Engineer: How does an antibody grip a site where small hydrophobic side chains sit among lysine, arginine and aspartate? The target is an antibiotic biosynthesis monooxygenase from Hyphomicrobiales.

Target sequence: MIYVVATLTIKPGSLEALRAPAAACIAETLKEKGCIAYELHQSLSDPEKLVFVEKWETREDLTAHSKQPHLAVWRDASAPHLVSRAIEIVHADKVEEF

Starting antibody Fv: VH: QVQLKESGPGLVAPSQSLSITCTVSGFRLGFYYMNWVRQPPGKGLEWLGMIYDLGDTDYNSALKSRLSISKDNSKSQVFLKMNSLHTDDTARYYCARILNFSPAYWGQGTTLTVSS VL: DIQMTQSPASLSASVGETVTITCRASGNVGNYLAWYQQKQGKSPQLLVYYASNLADGVPSRFSGSGSGTQYSLKINSLQPEDFGSYYCQHMNVGHWTFGGGTKLEIK

Predicted structure:
């Protein structure tokens, strides 16, 4: 089980330009093999901080995702608006449900 | 302004290795995918390979055993290495930045001649 | 790997004519197909991406169309600056392929 936390800091006023490209990327990514969850969130305390929270069955599924054309489209659309990007890939040994 | 410039050795003997550097400016290399393409004299374009924004690579399957693509984001440089050169490797070599999953910004290219 | 068959290999036409260049893929490329123009001695320039979208600054007399395995580039009302070579390219995960090219010459 693989979790991904991708934190994006965007330039002020950029959210509206990103909304449609992000929605398109999410829709295509949810069709990919091994994609369990793929959501973009905005911080309540910082409107320029966005976070992708992702869940993948295998590390190989995530690697295949990284090479998809729809992800490249998203990266091209987002790059001019991006201040910084930090990606954490978490290899989960155990997941407890409540 | 987006700019890409290839620099390489110009002339190399058969069986030697090629090293070409693509120096970029006007964008953050670490946020983009980069592409290598060659064109033999009087012939069409041939895709060589690419490097993704996070450093993964894909190569032309016919050339994969001889190719290596790497980059240094801090120097704004992408590197192409090719081993075991043949006269058939004589071509103009281009780097390109990908936009909309297509090579949209191209350097001028650098000519490699492989001759004894 | 997907093979691209581009036709015709060469084409002669007069200014003001309409021309069409085709690319056929050996498998479905999902509209991840681009068209390039290359003038003699110059680097290629992107004309069309995602099969039908014009790149910035490309004249509206250029249009791309197609889906699945069959794609076309159309040039309406050919201008003197349009002669040169044209290439299609598709993108597949792990392998990218150019068509063989079409040389467009003015009569």
């Amino acid at each position: 089980m693989i979790y991904v936390v991708a934190t994006l800091t965007i330039k002020p006023g950029s959210l509206e330009a990103l909304r449609a490209p992000a929605a398109a990327c999410i829709a295509e990514t949810l069709k990919e093999k091994g994609c369990i969850a793929y959501e973009l969130h905005q911080s309540l305390s910082d409107p320029e901080k966005l976070v992708f929270v992702e869940k993948w069955e295998t590390r190989e599924d995530l690697t295949a995702h990284s090479k998809q054309p729809h992800l490249a489209v998203w990266r091209d659309a987002s790059a001019p608006h991006l201040v910084s990007r930090a990606i954490e890939i978490v290899h989960a040994d155990k997941v407890e449900e409540f | 302004q987006v700019q890409l410039k290839e620099s390489g050795p110009g002339l190399v003997a058969p069986s030697q290795s090629l090293s070409i550097t693509c120096t970029v400016s006007g964008f953050r290399l670490g946020f983009y995918y980069m592409n290598w393409v060659r064109q033999p004299p009087g012939k069409g374009l041939e895709w060589l390979g690419m490097i993704y924004d996070l450093g993964d690579t894909d190569y032309n399957s016919a050339l994969k055993s001889r190719l290596s693509i790497s980059k240094d984001n801090s120097k704004s440089q992408v590197f192409l290495k090719m081993n075991s050169l043949h006269t058939d490797d004589t071509a103009r070599y281009y780097c390109a930045r990908i936009l909309n999953f297509s090579p949209a910004y191209w350097g001028q290219g650098t000519t490699l001649t492989v001759s004894s | 790997d997907i093979q691209m068959t581009q036709s015709p290999a060469s084409l002669s036409a007069s200014v003001g004519e309409t021309v069409t260049i085709t690319c056929r893929a050996s498998g479905n490329v999902g509209n991840y197909l681009a068209w390039y123009q290359q003038k003699q001695g110059k680097s290629p320039q992107l004309l069309v991406y995602y099969a039908s979208n014009l790149a910035d600054g490309v004249p509206s007399r250029f249009s791309g169309s197609g889906s699945g395995t069959q794609y076309s580039l159309k040039i309406n009302s050919l201008q003197p600056e349009d002669f040169g070579s044209y290439y299609c390219q598709h993108m597949n995960v792990g392998h990218w392929t150019f068509g063989g090219g079409t040389k467009l010459e003015i009569k």

Analyst: It has to cover the nonpolar patches while satisfying nearby charges. All the structures and binding effects here are computed, not measured. Numbering is sequential along each chain, and antibody residues are marked heavy or light. Each mutant is built on and compared with the best design so far, the reference.

Engineer: Light Tyr32 rests on target Pro69. What does light Tyr32Met do?

Analyst: It ranks about the same and is not kept. Methionine also covers the proline, suggesting that this contact needs no ring.

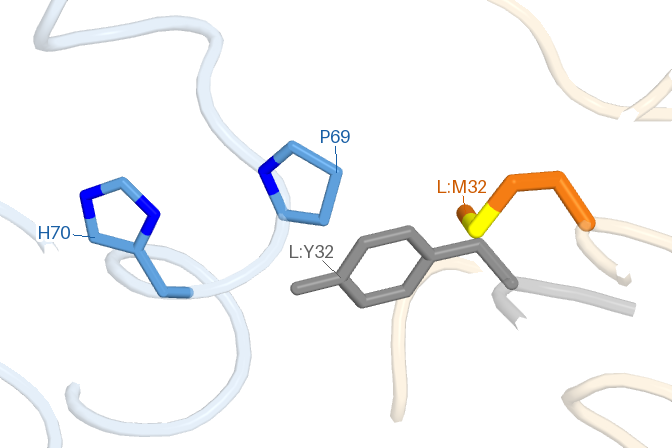
Light Tyr32Met beside target Pro69 and His70, with the old side chain gray, the new orange and target residues blue. Only one of the repeated predictions is pictured each time, with dashes for its possible hydrogen bonds; the text counts only contacts that most of the models share.

Engineer: And light Tyr50Leu, where the tyrosine lies against target Val73?

Analyst: Predicted binding hardly changes, so the reference stands. Leucine has no lasting contact with the target, so the tyrosine may contribute little overall.

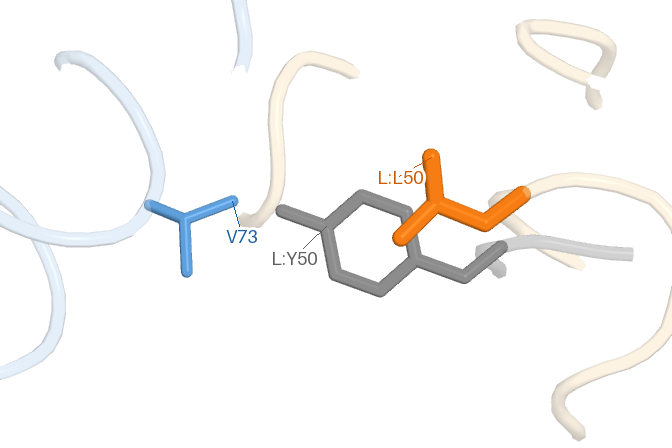
Light Tyr50Leu beside target Val73.

Engineer: Heavy Thr57 only grazes target Lys67. What about heavy Thr57Asp?

Analyst: The predicted effect is neutral, and threonine stays. Aspartate also just brushes the lysine, forming no salt bridge.

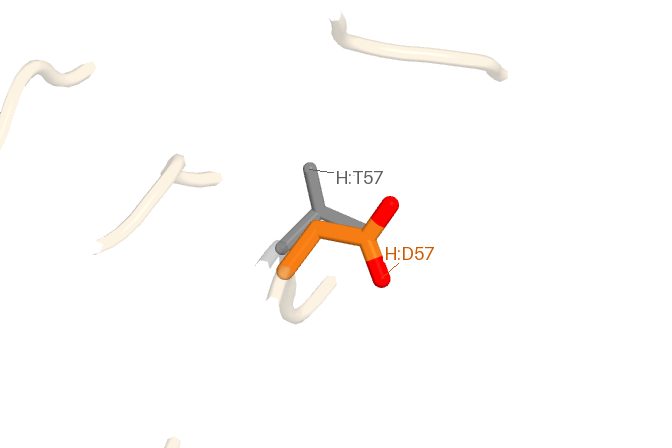
Close-up of heavy Thr57Asp.

Engineer: Heavy Tyr33 lies against target Ala72 and Arg75, hydrogen bonding to the arginine. How does heavy Tyr33His fare?

Analyst: It ranks worse. The mutant cannot be placed reliably on the target, so its contacts are unknown, but a smaller, more polar ring may cover this patch poorly.

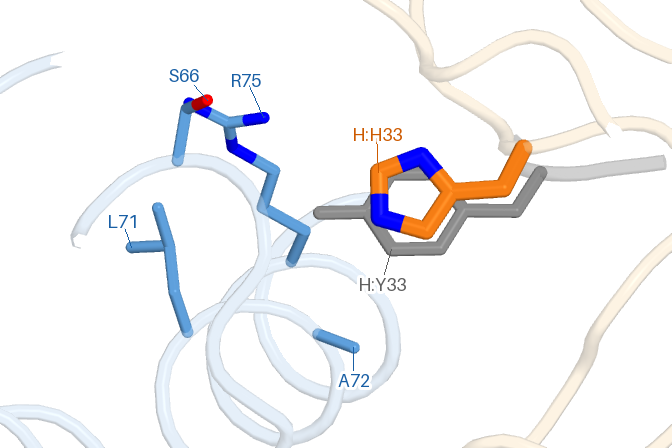
Heavy Tyr33His among target Ser66, Leu71, Ala72 and Arg75.

Engineer: Consider heavy Tyr32Leu/Asp53Tyr. The original tyrosine touches target Ala79, and the aspartate forms salt bridges with target Arg75 and Arg85.

Analyst: This mutant is predicted to bind more weakly. Leucine loses the alanine contact. The new tyrosine meets target Ser66, Leu71, Arg75 and Ile87, and heavy Leu54 reaches target Ser66, but the salt bridges disappear. Added packing apparently fails to repay the losses, though neither replacement can be blamed alone.

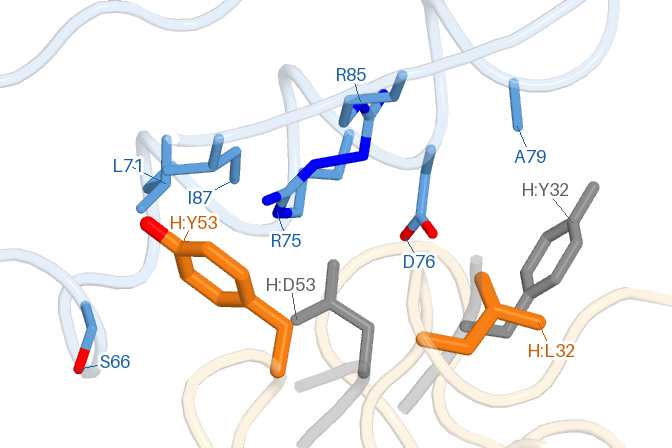
Heavy Tyr32Leu/Asp53Tyr with target residues including Arg75, Ala79 and Arg85.

Engineer: What of heavy Leu54Gln, where leucine skims target Arg85 and Ile87?

Analyst: It ranks level with the reference and is set aside. Glutamine skims those residues and target Arg75, so it probably remains peripheral. Heavy Arg28 gains a hydrogen bond to the backbone of target Leu82, without evident benefit.

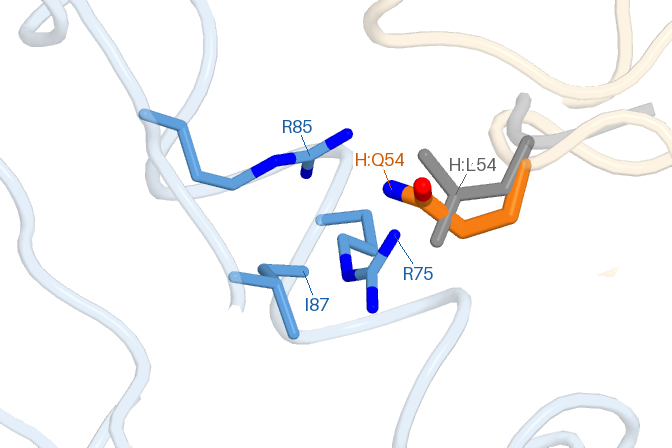
Heavy Leu54Gln near target Arg75, Arg85 and Ile87.

Engineer: The backbone of heavy Asn100 hydrogen bonds to target Asp76. Does heavy Asn100Ser matter?

Analyst: Predicted binding is essentially unchanged, and asparagine stays. Serine keeps the bond, as a main-chain contact allows.

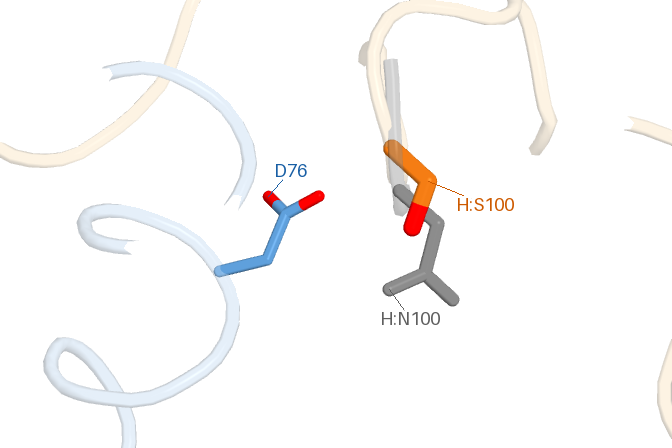
Heavy Asn100Ser beside target Asp76.

Engineer: Back at the tyrosine against target Val73, what does light Tyr50Phe do?

Analyst: It is predicted to bind more tightly and becomes the reference. Phenylalanine keeps the valine contact that leucine loses. Plausibly the ring provides reach, while dropping the hydroxyl makes burial cheaper.

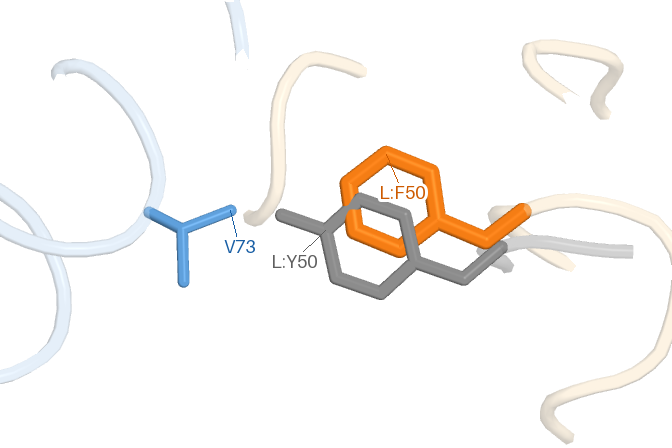
Light Tyr50Phe beside target Val73.

Engineer: Light Asn92 has no stable partner on the target. What about light Asn92Gly?

Analyst: The ranking barely moves, so the reference holds. Glycine finds no partner either, and light Val93 leaves target Lys67, which suggests that contact is dispensable.

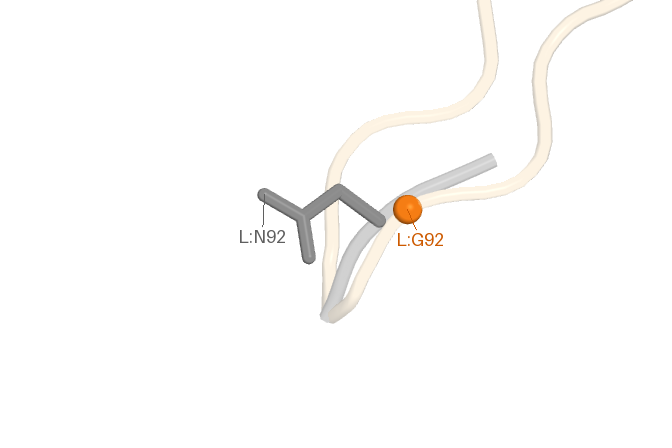
Close-up of light Asn92Gly.

Engineer: Heavy Tyr33 now hydrogen bonds to the backbone of target Ser66 while covering target Ala72 and Arg75. Heavy Tyr52 leans on target Lys67. What happens with heavy Tyr33Ile/Tyr52Glu?

Analyst: The predicted effect is strongly negative, and no trustworthy binding geometry emerges. Losing both rings probably removes important packing. That fits the histidine result at heavy position 33, although the shares of the two replacements are unknown.

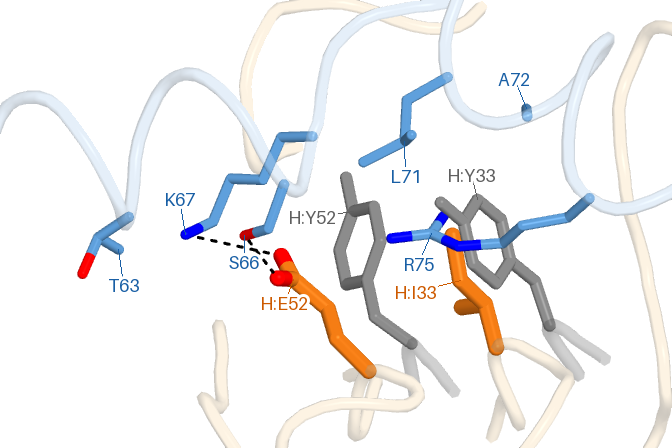
Heavy Tyr33Ile/Tyr52Glu with target residues including Ser66, Lys67, Ala72 and Arg75.

Engineer: And heavy Phe31Tyr/Leu99Gln? The phenylalanine contacts target Leu82 and Arg85, and the leucine contacts target Asp76.

Analyst: This pair ranks better, and both replacements join the reference. Those contacts persist, and tyrosine adds a hydrogen bond to the backbone of target Arg85, while light Val93 slips off target Lys67. The new bond may help, or glutamine may suit the charged aspartate better than leucine does. Neither effect is isolated.

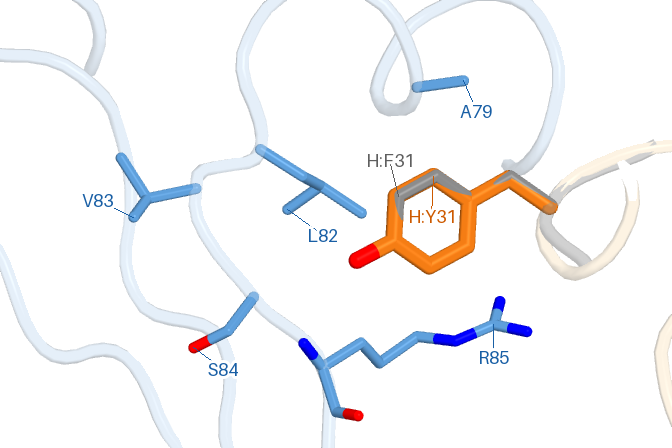
Heavy Phe31Tyr near target Ala79, Leu82, Val83, Ser84 and Arg85.

Engineer: Heavy Tyr32 sits on target Ala79, and heavy Leu54 now sits on target Ile87. How does heavy Tyr32Trp/Leu54Ile compare?

Analyst: Weaker binding is predicted. Tryptophan keeps the alanine contact, but isoleucine meets target Ser66 instead of Ile87. Heavy Asp56 gains a salt bridge to target Arg59 and touches target Thr63. The altered shapes may shift the loops unfavorably, though the contacts give no clear cause.

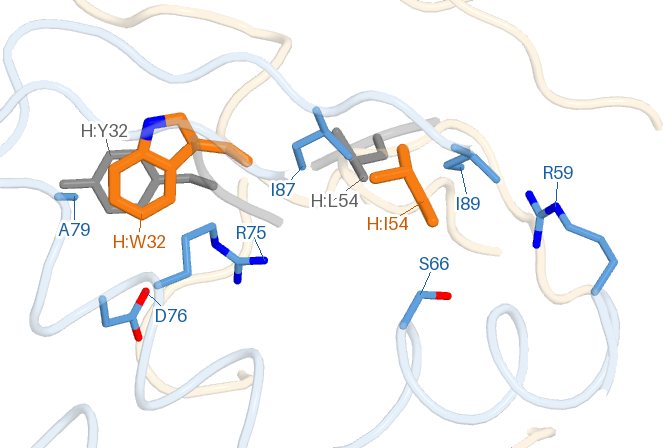
Heavy Tyr32Trp/Leu54Ile with target residues including Arg59, Ser66, Ala79 and Ile87.

Engineer: Take heavy Ile98Phe/Phe101Leu. The isoleucine just reaches target Asp76, and the original phenylalanine covers target Pro69 and Ala72.

Analyst: The predicted effect is negative. Heavy Phe98 takes over target Ala72, and heavy Leu101 meets target Pro69 and Val73. Light Met91 and light Val93 also reach that proline, and the latter regains target Lys67. The original ring may fit the helix better than this rearrangement does, but either replacement could be responsible.

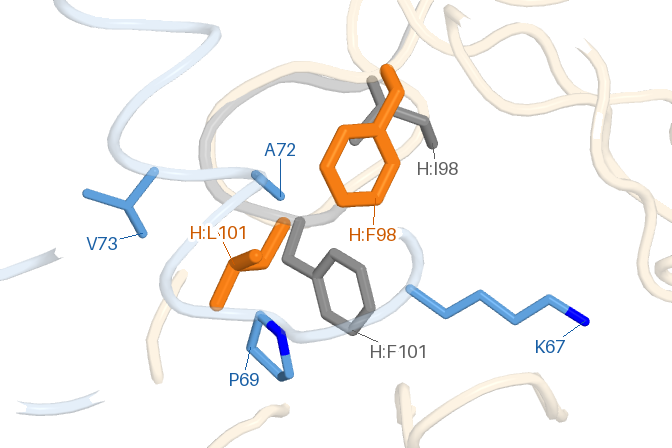
Heavy Ile98Phe/Phe101Leu near target Lys67, Pro69, Ala72 and Val73.

Engineer: What does heavy Asn100Ser do in the present reference, where the asparagine's backbone still bonds to target Asp76?

Analyst: This time it ranks worse. The bond survives and light Val93 regains target Lys67, so the contacts do not explain the drop. A neutral replacement apparently need not stay neutral once other positions change.

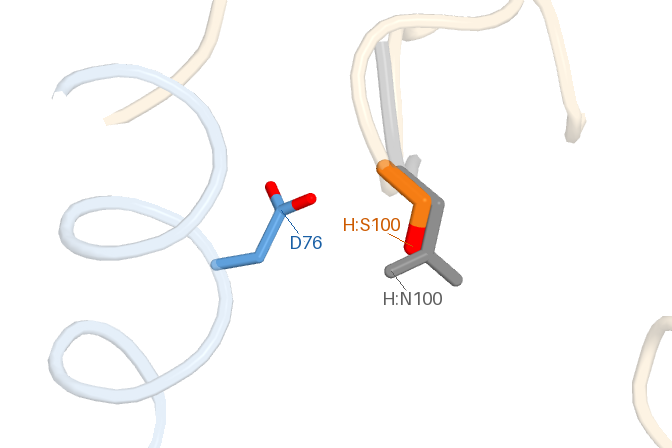
Heavy Asn100Ser next to target Asp76.

Engineer: Heavy Pro103 makes no sustained target contact. What about heavy Pro103Leu?

Analyst: It ranks about equal and is not carried forward. Leucine also stays clear of the target. Heavy Arg28 gains hydrogen bonds to the backbone of target Ala79 and Leu82, while heavy Asp56 loses its bond to target Ser66, perhaps an even trade.

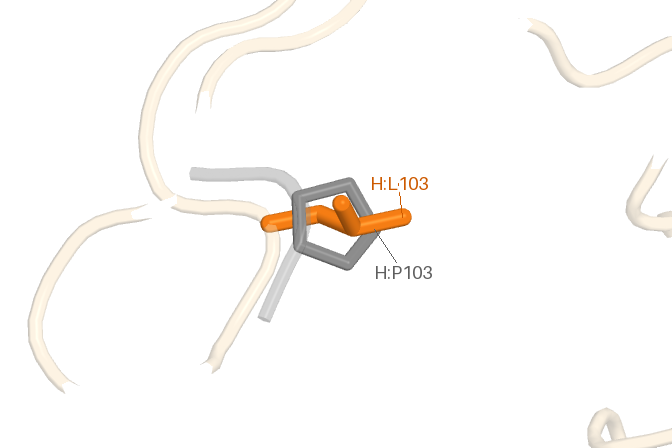
Close-up of heavy Pro103Leu.

Engineer: Heavy Gly30 hydrogen bonds through its backbone to target Arg85. How does heavy Gly30Glu fare?

Analyst: The predicted effect is positive, making this the reference. The backbone bond remains and no salt bridge appears, so the contacts leave the gain unexplained. Longer-range attraction between glutamate and the target's arginines is one possibility.

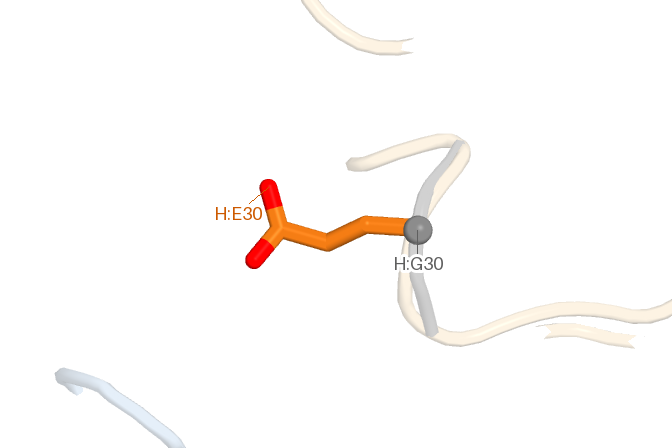
Close-up of heavy Gly30Glu.

Engineer: And heavy Ser102Gly, at a serine with no persistent target contact?

Analyst: It is predicted to bind far more weakly. Glycine has no such contact either, but heavy Phe101 moves from target Ala72 to Val73, and light Phe50 loses that valine. Heavy Tyr52 picks up target Ser66, and light Met91 picks up target Pro69. Glycine's flexibility may unsettle the loop that positions heavy Phe101.

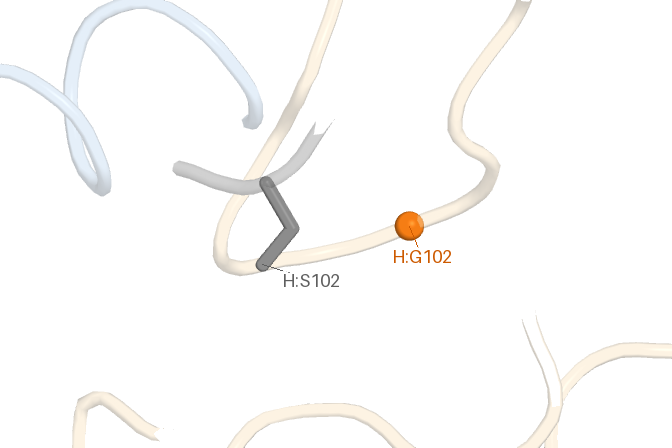
Heavy Ser102Gly, with the old binder superimposed on the new pose.

Engineer: Which design comes out best overall?

Analyst: The one combining heavy Gly30Glu/Phe31Tyr/Leu99Gln with light Tyr50Phe. It ranks far better than the start, and its interface is predicted with confidence.

Final sequence: VH: QVQLKESGPGLVAPSQSLSITCTVSGFRLEYYYMNWVRQPPGKGLEWLGMIYDLGDTDYNSALKSRLSISKDNSKSQVFLKMNSLHTDDTARYYCARIQNFSPAYWGQGTTLTVSS VL: DIQMTQSPASLSASVGETVTITCRASGNVGNYLAWYQQKQGKSPQLLVYFASNLADGVPSRFSGSGSGTQYSLKINSLQPEDFGSYYCQHMNVGHWTFGGGTKLEIK

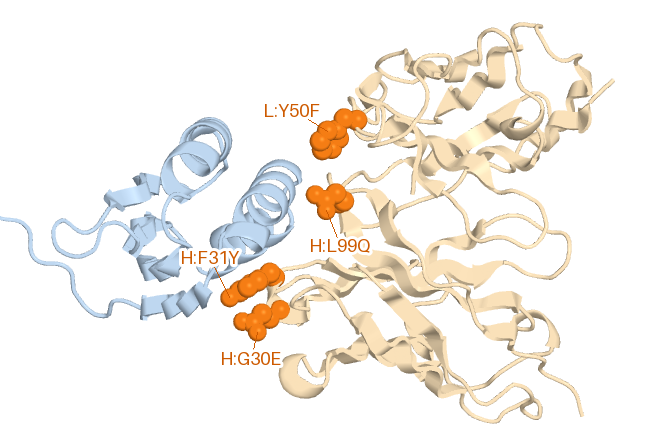
The final complex, with the target pale blue, the binder pale orange and side chains that differ from the start as orange spheres.

Engineer: So what does this target want from a binder?

Analyst: The predictions favor aromatic rings along the target's helical surface: heavy Tyr33 on Ala72 and Arg75, heavy Phe101 on Pro69 and Ala72, heavy Tyr52 on Lys67, heavy Tyr32 on Ala79, and light Phe50, without a hydroxyl, on Val73. Heavy Tyr31 against target Leu82 and Arg85 is favored together with heavy Gln99 at target Asp76, although the tyrosine's added hydrogen bond is absent from the final model.

They also favor acidic side chains around the target's positive charges, with heavy Asp53 pairing with target Arg75 and Arg85, heavy Asp58 pairing with target Lys67, and glutamate at heavy position 30. They argue against shrinking the central heavy-chain rings, trading salt bridges for bulk, or putting glycine at heavy position 102, where serine seems to support the interface indirectly.